Designing a minibinder against a DUF86 domain-containing protein

A phenylalanine sits near the start of one helix in this target, a DUF86 domain-containing protein, offering its flat, oily ring to a partner. The partner here is a 70-residue minibinder with three helices.

Target sequence: MGLKIEPEFIERKYPNAYRIIGEDVKALSDLQDRFLKISEQIKDGKFPSFTELGHDAFQMGYKLGTIGESLWIAHRKKAITHSDLGDLVFIHFDVDKVLPMLDKVGEELNNMLIEKLAKNVGKEKARAILGW

Starting binder sequence: HFLTDEQIVEIIMIQEGLSEEEAKEKLKKLQKENEKFKEKLRKKFGKKNSKYIEKVIEKLGNILMKMKLN

Backbone model:
């Protein structure tokens, strides 16, 4: 399932909205790519910078807020339809759908912790401690 | 998903060779640090869109705890 925002899909399907929010959509997509890269690096045993992780998560919140405000203004000015507003706000830019990348980072840290604990107590007990 | 206090205590005991009481004290210290971090984020960033930013702050706190345990 695509939790990843794809700017080219938004541009194709919502061209009037994209003229208004396109730069923020690209930035949000780039922030999601950074979280996916962090998740892959953790799978390879590499530890992320917490400061950069926090900064990027904050920037996602700002871009979501900016996009939401711009879409509501555009709808009031009749530059986009009510259907486009609903699709973009609830389907593509809802916090619960955009931020699961943080959950993925958390899951990969759990996997790393399982491997570390397993060196001491074995895989079965390590998974039991973490609720697997 | 969030680790429970009991899970964290057991992890600390195993990884650091601490007694249960020592691990509980370390957990209290880590929780205080985590709450201070979340409070700093609320003061700096949490003024608008507070409901959504609170979700971000809580997820970052959970990640911070897991990073400290690794």
């Amino acid at each position: 399932m695509g939790l990843k925002i794809e700017p080219e899909f938004i541009e194709r399907k919502y061209p009037n909205a994209y003229r208004i929010i396109g730069e923020d959509v690209k930035a949000l997509s780039d922030l999601q790519d950074r979280f996916l890269k962090i998740s892959e690096q953790i799978k390879d045993g590499k530890f992320p910078s917490f400061t950069e992780l926090g900064h990027d998560a904050f920037q996602m919140g700002y871009k979501l807020g900016t996009i939401g405000e711009s879409l509501w203004i555009a709808h009031r000015k009749k530059a986009i339809t009510h259907s486009d507003l609903g699709d973009l706000v609830f389907i593509h830019f809802d916090v619960d759908k955009v931020l699961p990348m943080l959950d993925k980072v958390g899951e990969e840290l759990n996997n790393m912790l399982i491997e570390k604990l397993a060196k001491n107590v074995g895989k079965e007990k390590a998974r039991a401690i973490l609720g697997w | 998903h969030f680790l429970t206090d009991e899970q964290i205590v057991e992890i600390i005991m195993i990884q650091e060779g601490l007694s249960e009481e020592e691990a509980k004290e370390k957990l209290k210290k880590l929780q205080k640090e985590n709450e201070k971090f979340k409070e700093k984020l609320r003061k700096k960033f949490g003024k608008k869109n507070s409901k959504y930013i609170e979700k971000v702050i809580e997820k970052l706190g959970n990640i911070l705890m897991k990073m400290k345990l690794n």

That ring is the target's Phe50, and the binder's Phe37, Ile63, Leu64 and Met67 all begin in contact with it. Each variant below makes one or more swaps in the working design, meaning the best binder so far. All structures and changes in binding are computed by a model, with nothing measured at the bench.

What happens with leucine in place of Val56? This valine, on the binder's third helix, rests against the target's Ala57 and Leu99.

Prediction: affinity is about the same, and valine stays. Leucine keeps target Ala57 and trades Leu99 for Phe58 and Leu102, while binder Lys55 loses its salt bridge to target Asp96. The gains and losses seem to cancel.

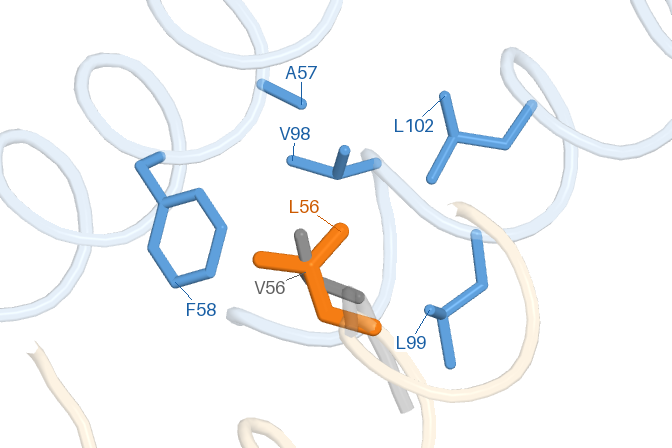
Leucine in place of Val56 near target Ala57, Phe58, Leu99 and Leu102, with the old side chain gray, the new one orange and target residues blue. In every panel, a dashed line is a polar contact in that particular model; the discussion ignores those that don't recur across predictions.

How does the binder fare with asparagine in place of Met67? Near the end of the third helix, the methionine lies among the target's Phe47, Pro48, Phe50 and Leu109.

Prediction: affinity falls steeply, and the swap is dropped. The model can no longer place the binder reliably. A short, polar amide is probably a poor match for this oily patch, which offers little to replace its hydrogen bonds with water.

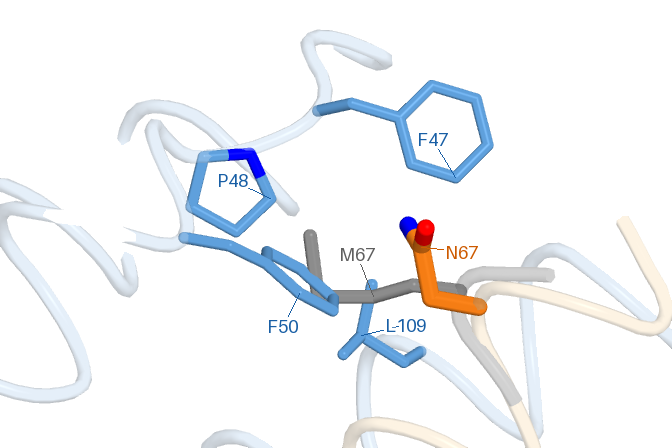
Asparagine in place of Met67, with target Phe47, Pro48, Phe50 and Leu109.

What about leucine in place of Met67, together with arginine in place of Lys66? The methionine occupies the patch just described, while the lysine lies along target Gly106, Leu109 and Asn110, hydrogen bonding to the asparagine.

Prediction: affinity holds level, so neither swap is kept. Leucine reaches the same target residues as methionine, which suggests that a sizeable nonpolar group is what matters here. Arginine still touches target Leu109 and bonds to the backbone of Gly106 instead of to Asn110.

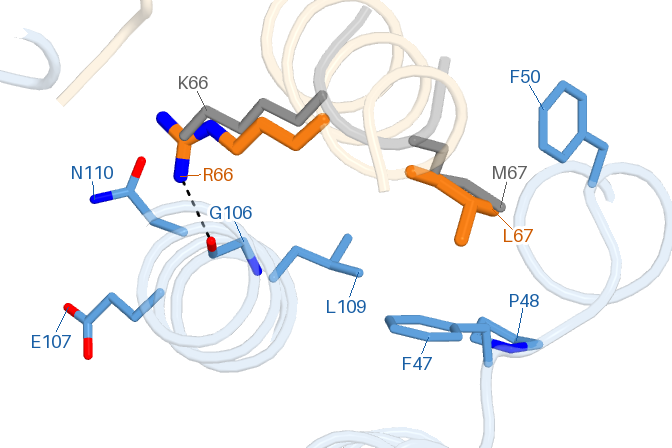
Leucine in place of Met67 and arginine in place of Lys66, with target Phe47, Phe50, Gly106, Leu109 and Asn110.

What does lysine do in place of Ile63? One turn earlier than Met67, this isoleucine nestles against the target's Phe50, Leu53, Leu102 and Val105.

Prediction: there is a large fall in affinity, and isoleucine remains. No dependable bound structure emerges. The likely cause is the cost of burying a positive charge among hydrocarbon side chains.

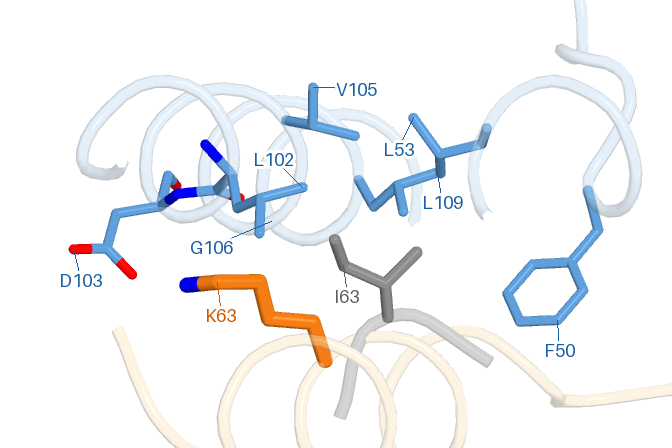
Lysine in place of Ile63, overlaid on the earlier design's pose, with target Phe50, Leu53, Leu102 and Val105.

What follows from tyrosine in place of Leu69 and aspartate in place of Asn70? Both old residues touch target Leu113 at the binder's tail. The asparagine also meets target Met112 and forms hydrogen bonds with Leu109, Leu113 and Lys116.

Prediction: affinity falls far below that of the working design, and both swaps are discarded. The binder's placement becomes uncertain. Aspartate cannot donate hydrogen bonds to the target backbone as asparagine can, and tyrosine may crowd its neighbors, but either swap or both could be responsible.

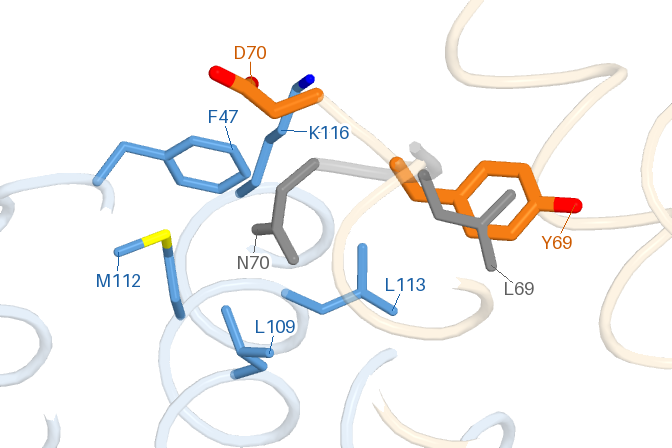
Tyrosine in place of Leu69 and aspartate in place of Asn70, overlaid on the earlier design's pose, with target Leu109, Met112, Leu113 and Lys116.

How about glutamate in place of Ile11? From the binder's first helix, the isoleucine presses on the target's Leu113 and Leu117.

Prediction: affinity falls sharply, so glutamate is not adopted. The model finds no convincing arrangement for the complex. Two leucines offer nothing to balance a negative charge, which plausibly explains the loss.

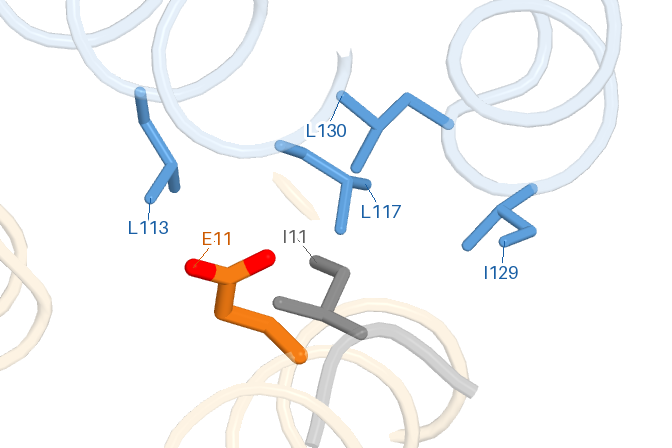
Glutamate in place of Ile11, with target Leu113, Leu117, Ile129 and Leu130.

What is the effect of threonine in place of His1? In the binder's opening loop, the histidine grazes target Asn110, Leu130 and Trp132.

Prediction: affinity is essentially unchanged, and histidine stays. Threonine brushes only target Asn110, and such faint contacts probably contribute little with either residue.

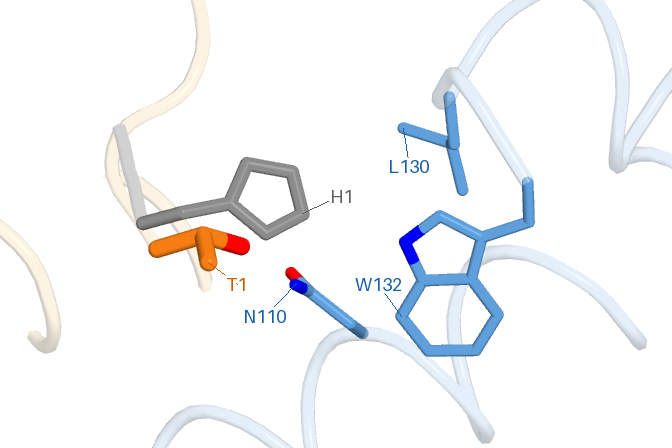
Threonine in place of His1, with target Asn110, Leu130 and Trp132.

What happens with tyrosine in place of Lys66? The lysine runs past target Gly106 and Leu109 and hydrogen bonds to Asn110.

Prediction: no real change in affinity, so the working design stands. The ring lies against target Leu109 and Asn110 without the hydrogen bond. Together with the arginine variant, this suggests that the position accepts several kinds of large side chain.

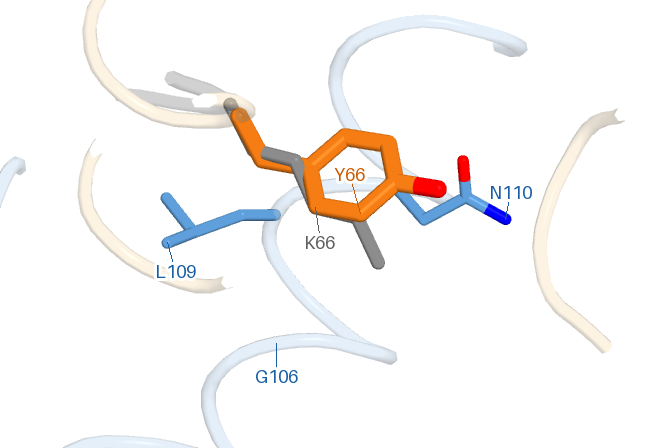
Tyrosine in place of Lys66, with target Gly106, Leu109 and Asn110.

What does tyrosine do in place of Ile11? This is again the first-helix residue facing target Leu113 and Leu117.

Prediction: affinity rises, and Tyr11 enters the working design. The ring keeps both target leucines and adds Leu130. Nearby, binder Gln7 gains a hydrogen bond to the backbone of target Gly131, and binder Gln15 bonds to target Asn120 and the Lys116 backbone. Some contacts disappear, including the bond from binder Lys66 to target Asn110. A broad, uncharged ring appears to cover this leucine-rich surface more fully, without the burial penalty of glutamate.

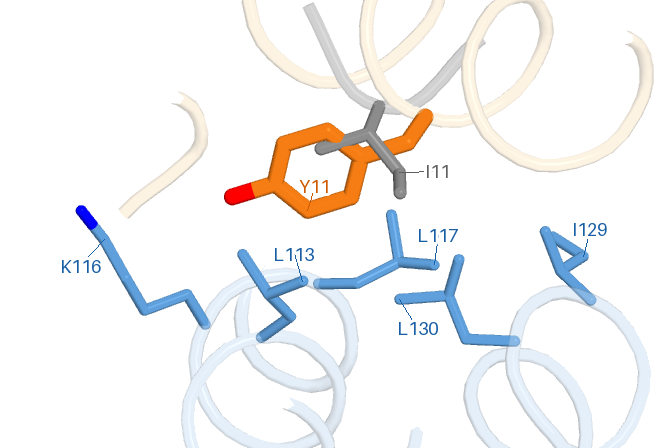
Tyrosine in place of Ile11, with target Leu113, Leu117 and Leu130.

How does the binder respond to tryptophan in place of Asn70? The terminal asparagine now touches target Phe47, Met112 and Leu113, bonds to the backbone of Leu109, and uses its own backbone to bond to Lys116.

Prediction: affinity stays about where it was, and asparagine is retained. Tryptophan keeps those contacts except the bond to target Leu109. Its bulk finds no new partner and may simply make up for the lost bond.

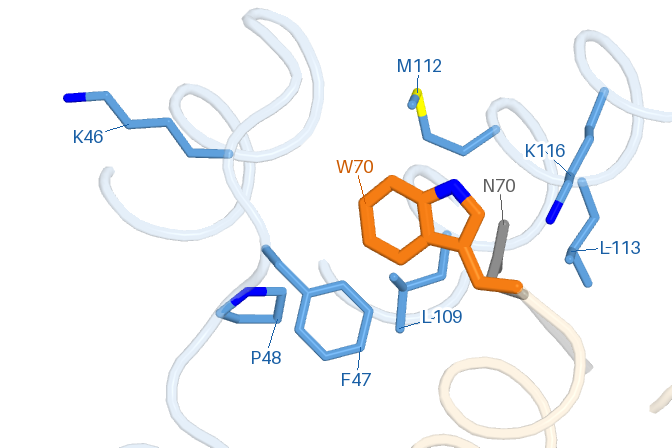
Tryptophan in place of Asn70, with target Phe47, Leu109, Met112, Leu113 and Lys116.

What comes of tyrosine in place of Phe45? On the binder's second helix, this ring leans on the target's Phe58.

Prediction: affinity hardly moves, and the swap is set aside. Tyrosine keeps target Phe58 and adds contact with Tyr62, including a backbone hydrogen bond. The contacts do not explain why this brings no benefit.

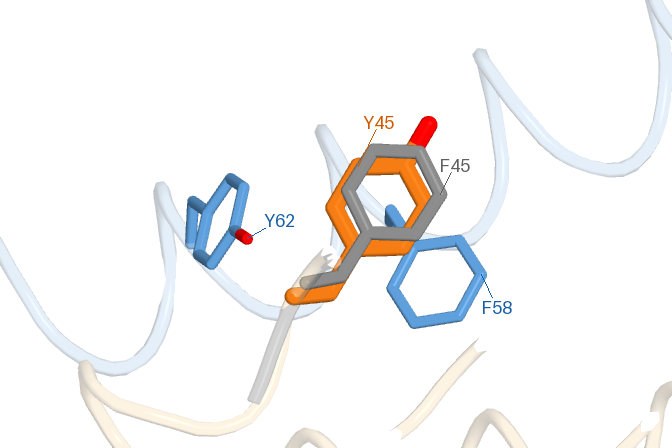
Tyrosine in place of Phe45, with target Phe58 and Tyr62.

What about glutamate in place of Gln15, along with serine in place of Met67? The first-helix glutamine touches target Leu117 and bonds to Asn120 and the Lys116 backbone. The methionine still lies against target Phe47, Pro48, Phe50 and Leu109.

Prediction: affinity falls a long way, and neither swap survives. Glutamate keeps target Leu117 and the Asn120 bond, though it now touches Lys116 without bonding. Serine reaches only target Phe50, and binder Leu41 and Val56 lose target Phe58. Given the earlier asparagine result at position 67, uncovering the oily patch is the likelier cause, although the two swaps are not tested separately.

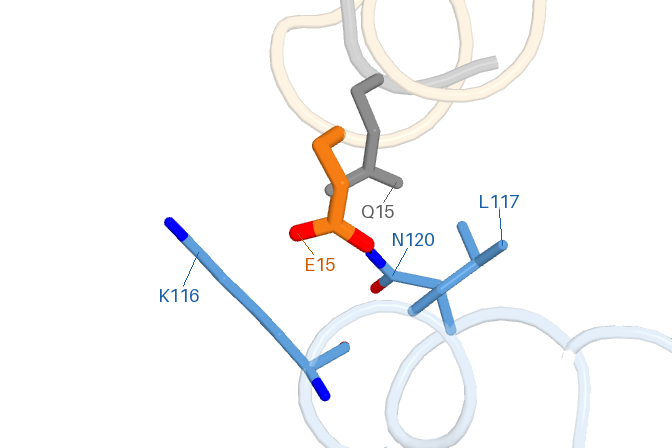
Glutamate in place of Gln15, with target Lys116, Leu117 and Asn120.

What is the effect of arginine in place of Lys59? This third-helix lysine stretches across target Leu99 and Leu102 to form a salt bridge with Asp103.

Prediction: a rise in affinity carries Arg59 into the working design beside Tyr11. Arginine preserves the salt bridge and both leucine contacts while also settling against target Pro100 and Asp103. Its longer reach and flat, charged tip probably let it cover more surface while still pairing with the acid.

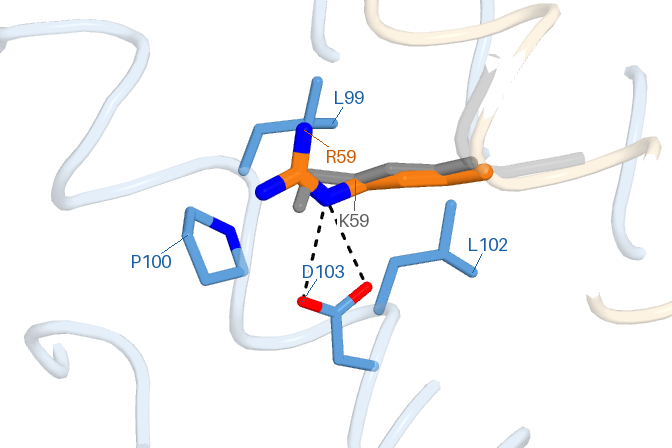
Arginine in place of Lys59, with target Leu99, Pro100, Leu102 and Asp103.

And what of arginine in place of Lys68? This lysine, near the end of the third helix, makes no consistent contact with the target.

Prediction: affinity is much as before, so lysine stays. Arginine reaches target Phe50, and the binder's second helix gains contacts with target Gly54 and Phe58. However, binder Arg59 loses target Leu102, and binder Ile63 loses target Leu53 and Val105, which may offset the additions.

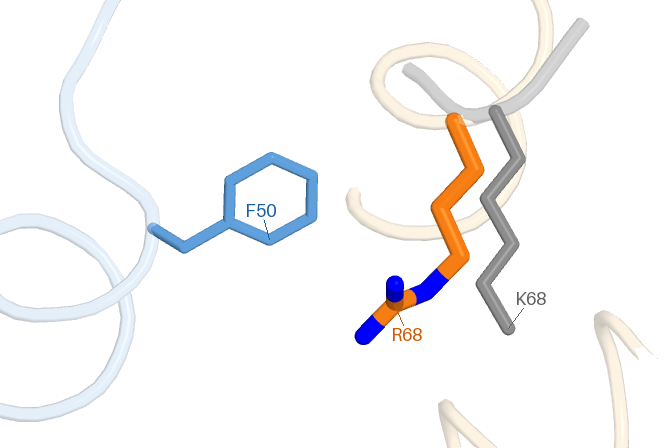
Arginine in place of Lys68, with target Phe50.

How does tyrosine in place of Phe45 fare now that the binder has Arg59? Here the phenylalanine touches target Phe58 and already has a backbone hydrogen bond to Tyr62.

Prediction: affinity again holds steady, leaving the working design as it is. Tyrosine keeps both interactions and adds packing against target Tyr62, while binder Phe37 slips off target Phe50. It looks like an even trade.

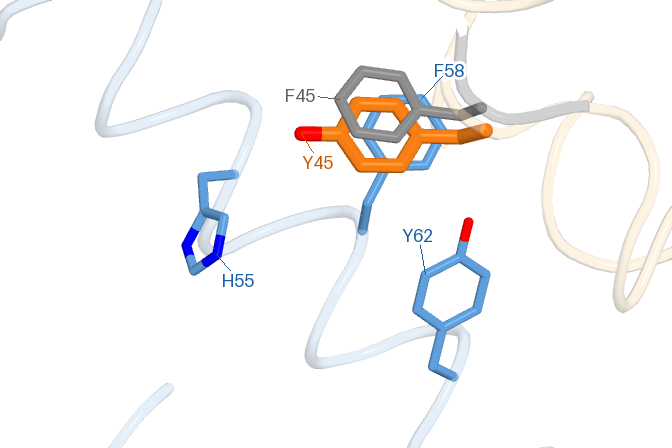
Tyrosine in place of Phe45, with target His55, Phe58 and Tyr62.

What happens with phenylalanine in place of Leu41 and tyrosine in place of Phe45 together? A turn apart on the second helix, both old residues touch target Phe58, and Phe45 has its backbone bond to target Tyr62.

Prediction: affinity rises, and both swaps are kept. Binder Phe41 spans target Phe50, Gly54 and Phe58, probably because glycine, having no side chain, leaves room for a ring. Binder Tyr45 still touches target Phe58 but now lies against His55 and hydrogen bonds to it, while binder Lys48 picks up target Tyr62. Since Tyr45 alone changes little, Phe41 seems necessary for the gain, either directly or by repositioning the tyrosine. It is never tested alone.

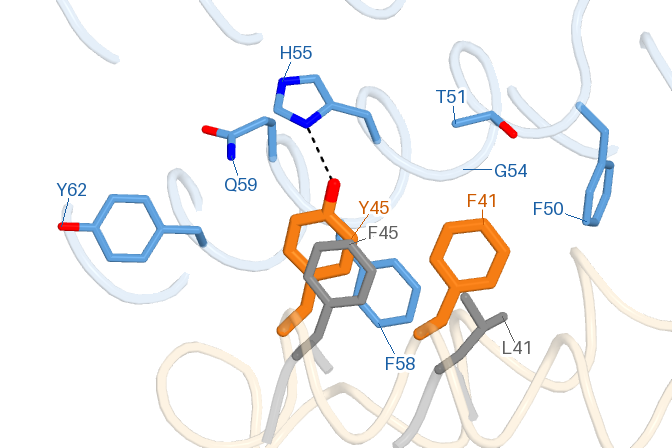
Phenylalanine in place of Leu41 and tyrosine in place of Phe45, with target Phe50, Gly54, His55, Phe58 and Tyr62.

This variant, carrying Tyr11, Phe41, Tyr45 and Arg59, is the best overall. Its predicted affinity is far above that of the starting binder, and its interface is modelled with confidence.

Final binder sequence: HFLTDEQIVEYIMIQEGLSEEEAKEKLKKLQKENEKFKEKFRKKYGKKNSKYIEKVIERLGNILMKMKLN

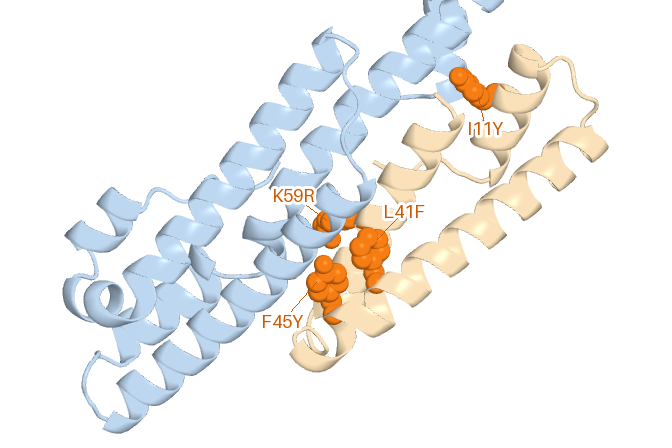
The final complex, with the target pale blue, the binder pale orange and the side chains that differ from the start as orange spheres.

For this target, the predictions favor a binder that covers the hydrophobic surface around target Phe50. That calls for a nonpolar side chain such as isoleucine at binder position 63, and methionine or leucine at 67. They also favor aromatic rings where there is more surface within reach: tyrosine at 11 over target Leu113, Leu117 and Leu130, and phenylalanine at 41 paired with tyrosine at 45 around target Gly54, His55 and Phe58. Charge suits a position with a partner waiting, as arginine at 59 has in target Asp103.

Binder positions 1, 56, 66 and 68 tolerate the swaps tried without a predicted gain, and so does 70 with tryptophan. The things to avoid, by these predictions, are charged residues at 11 or 63, small polar residues at 67, and the combination of tyrosine at 69 with aspartate at 70.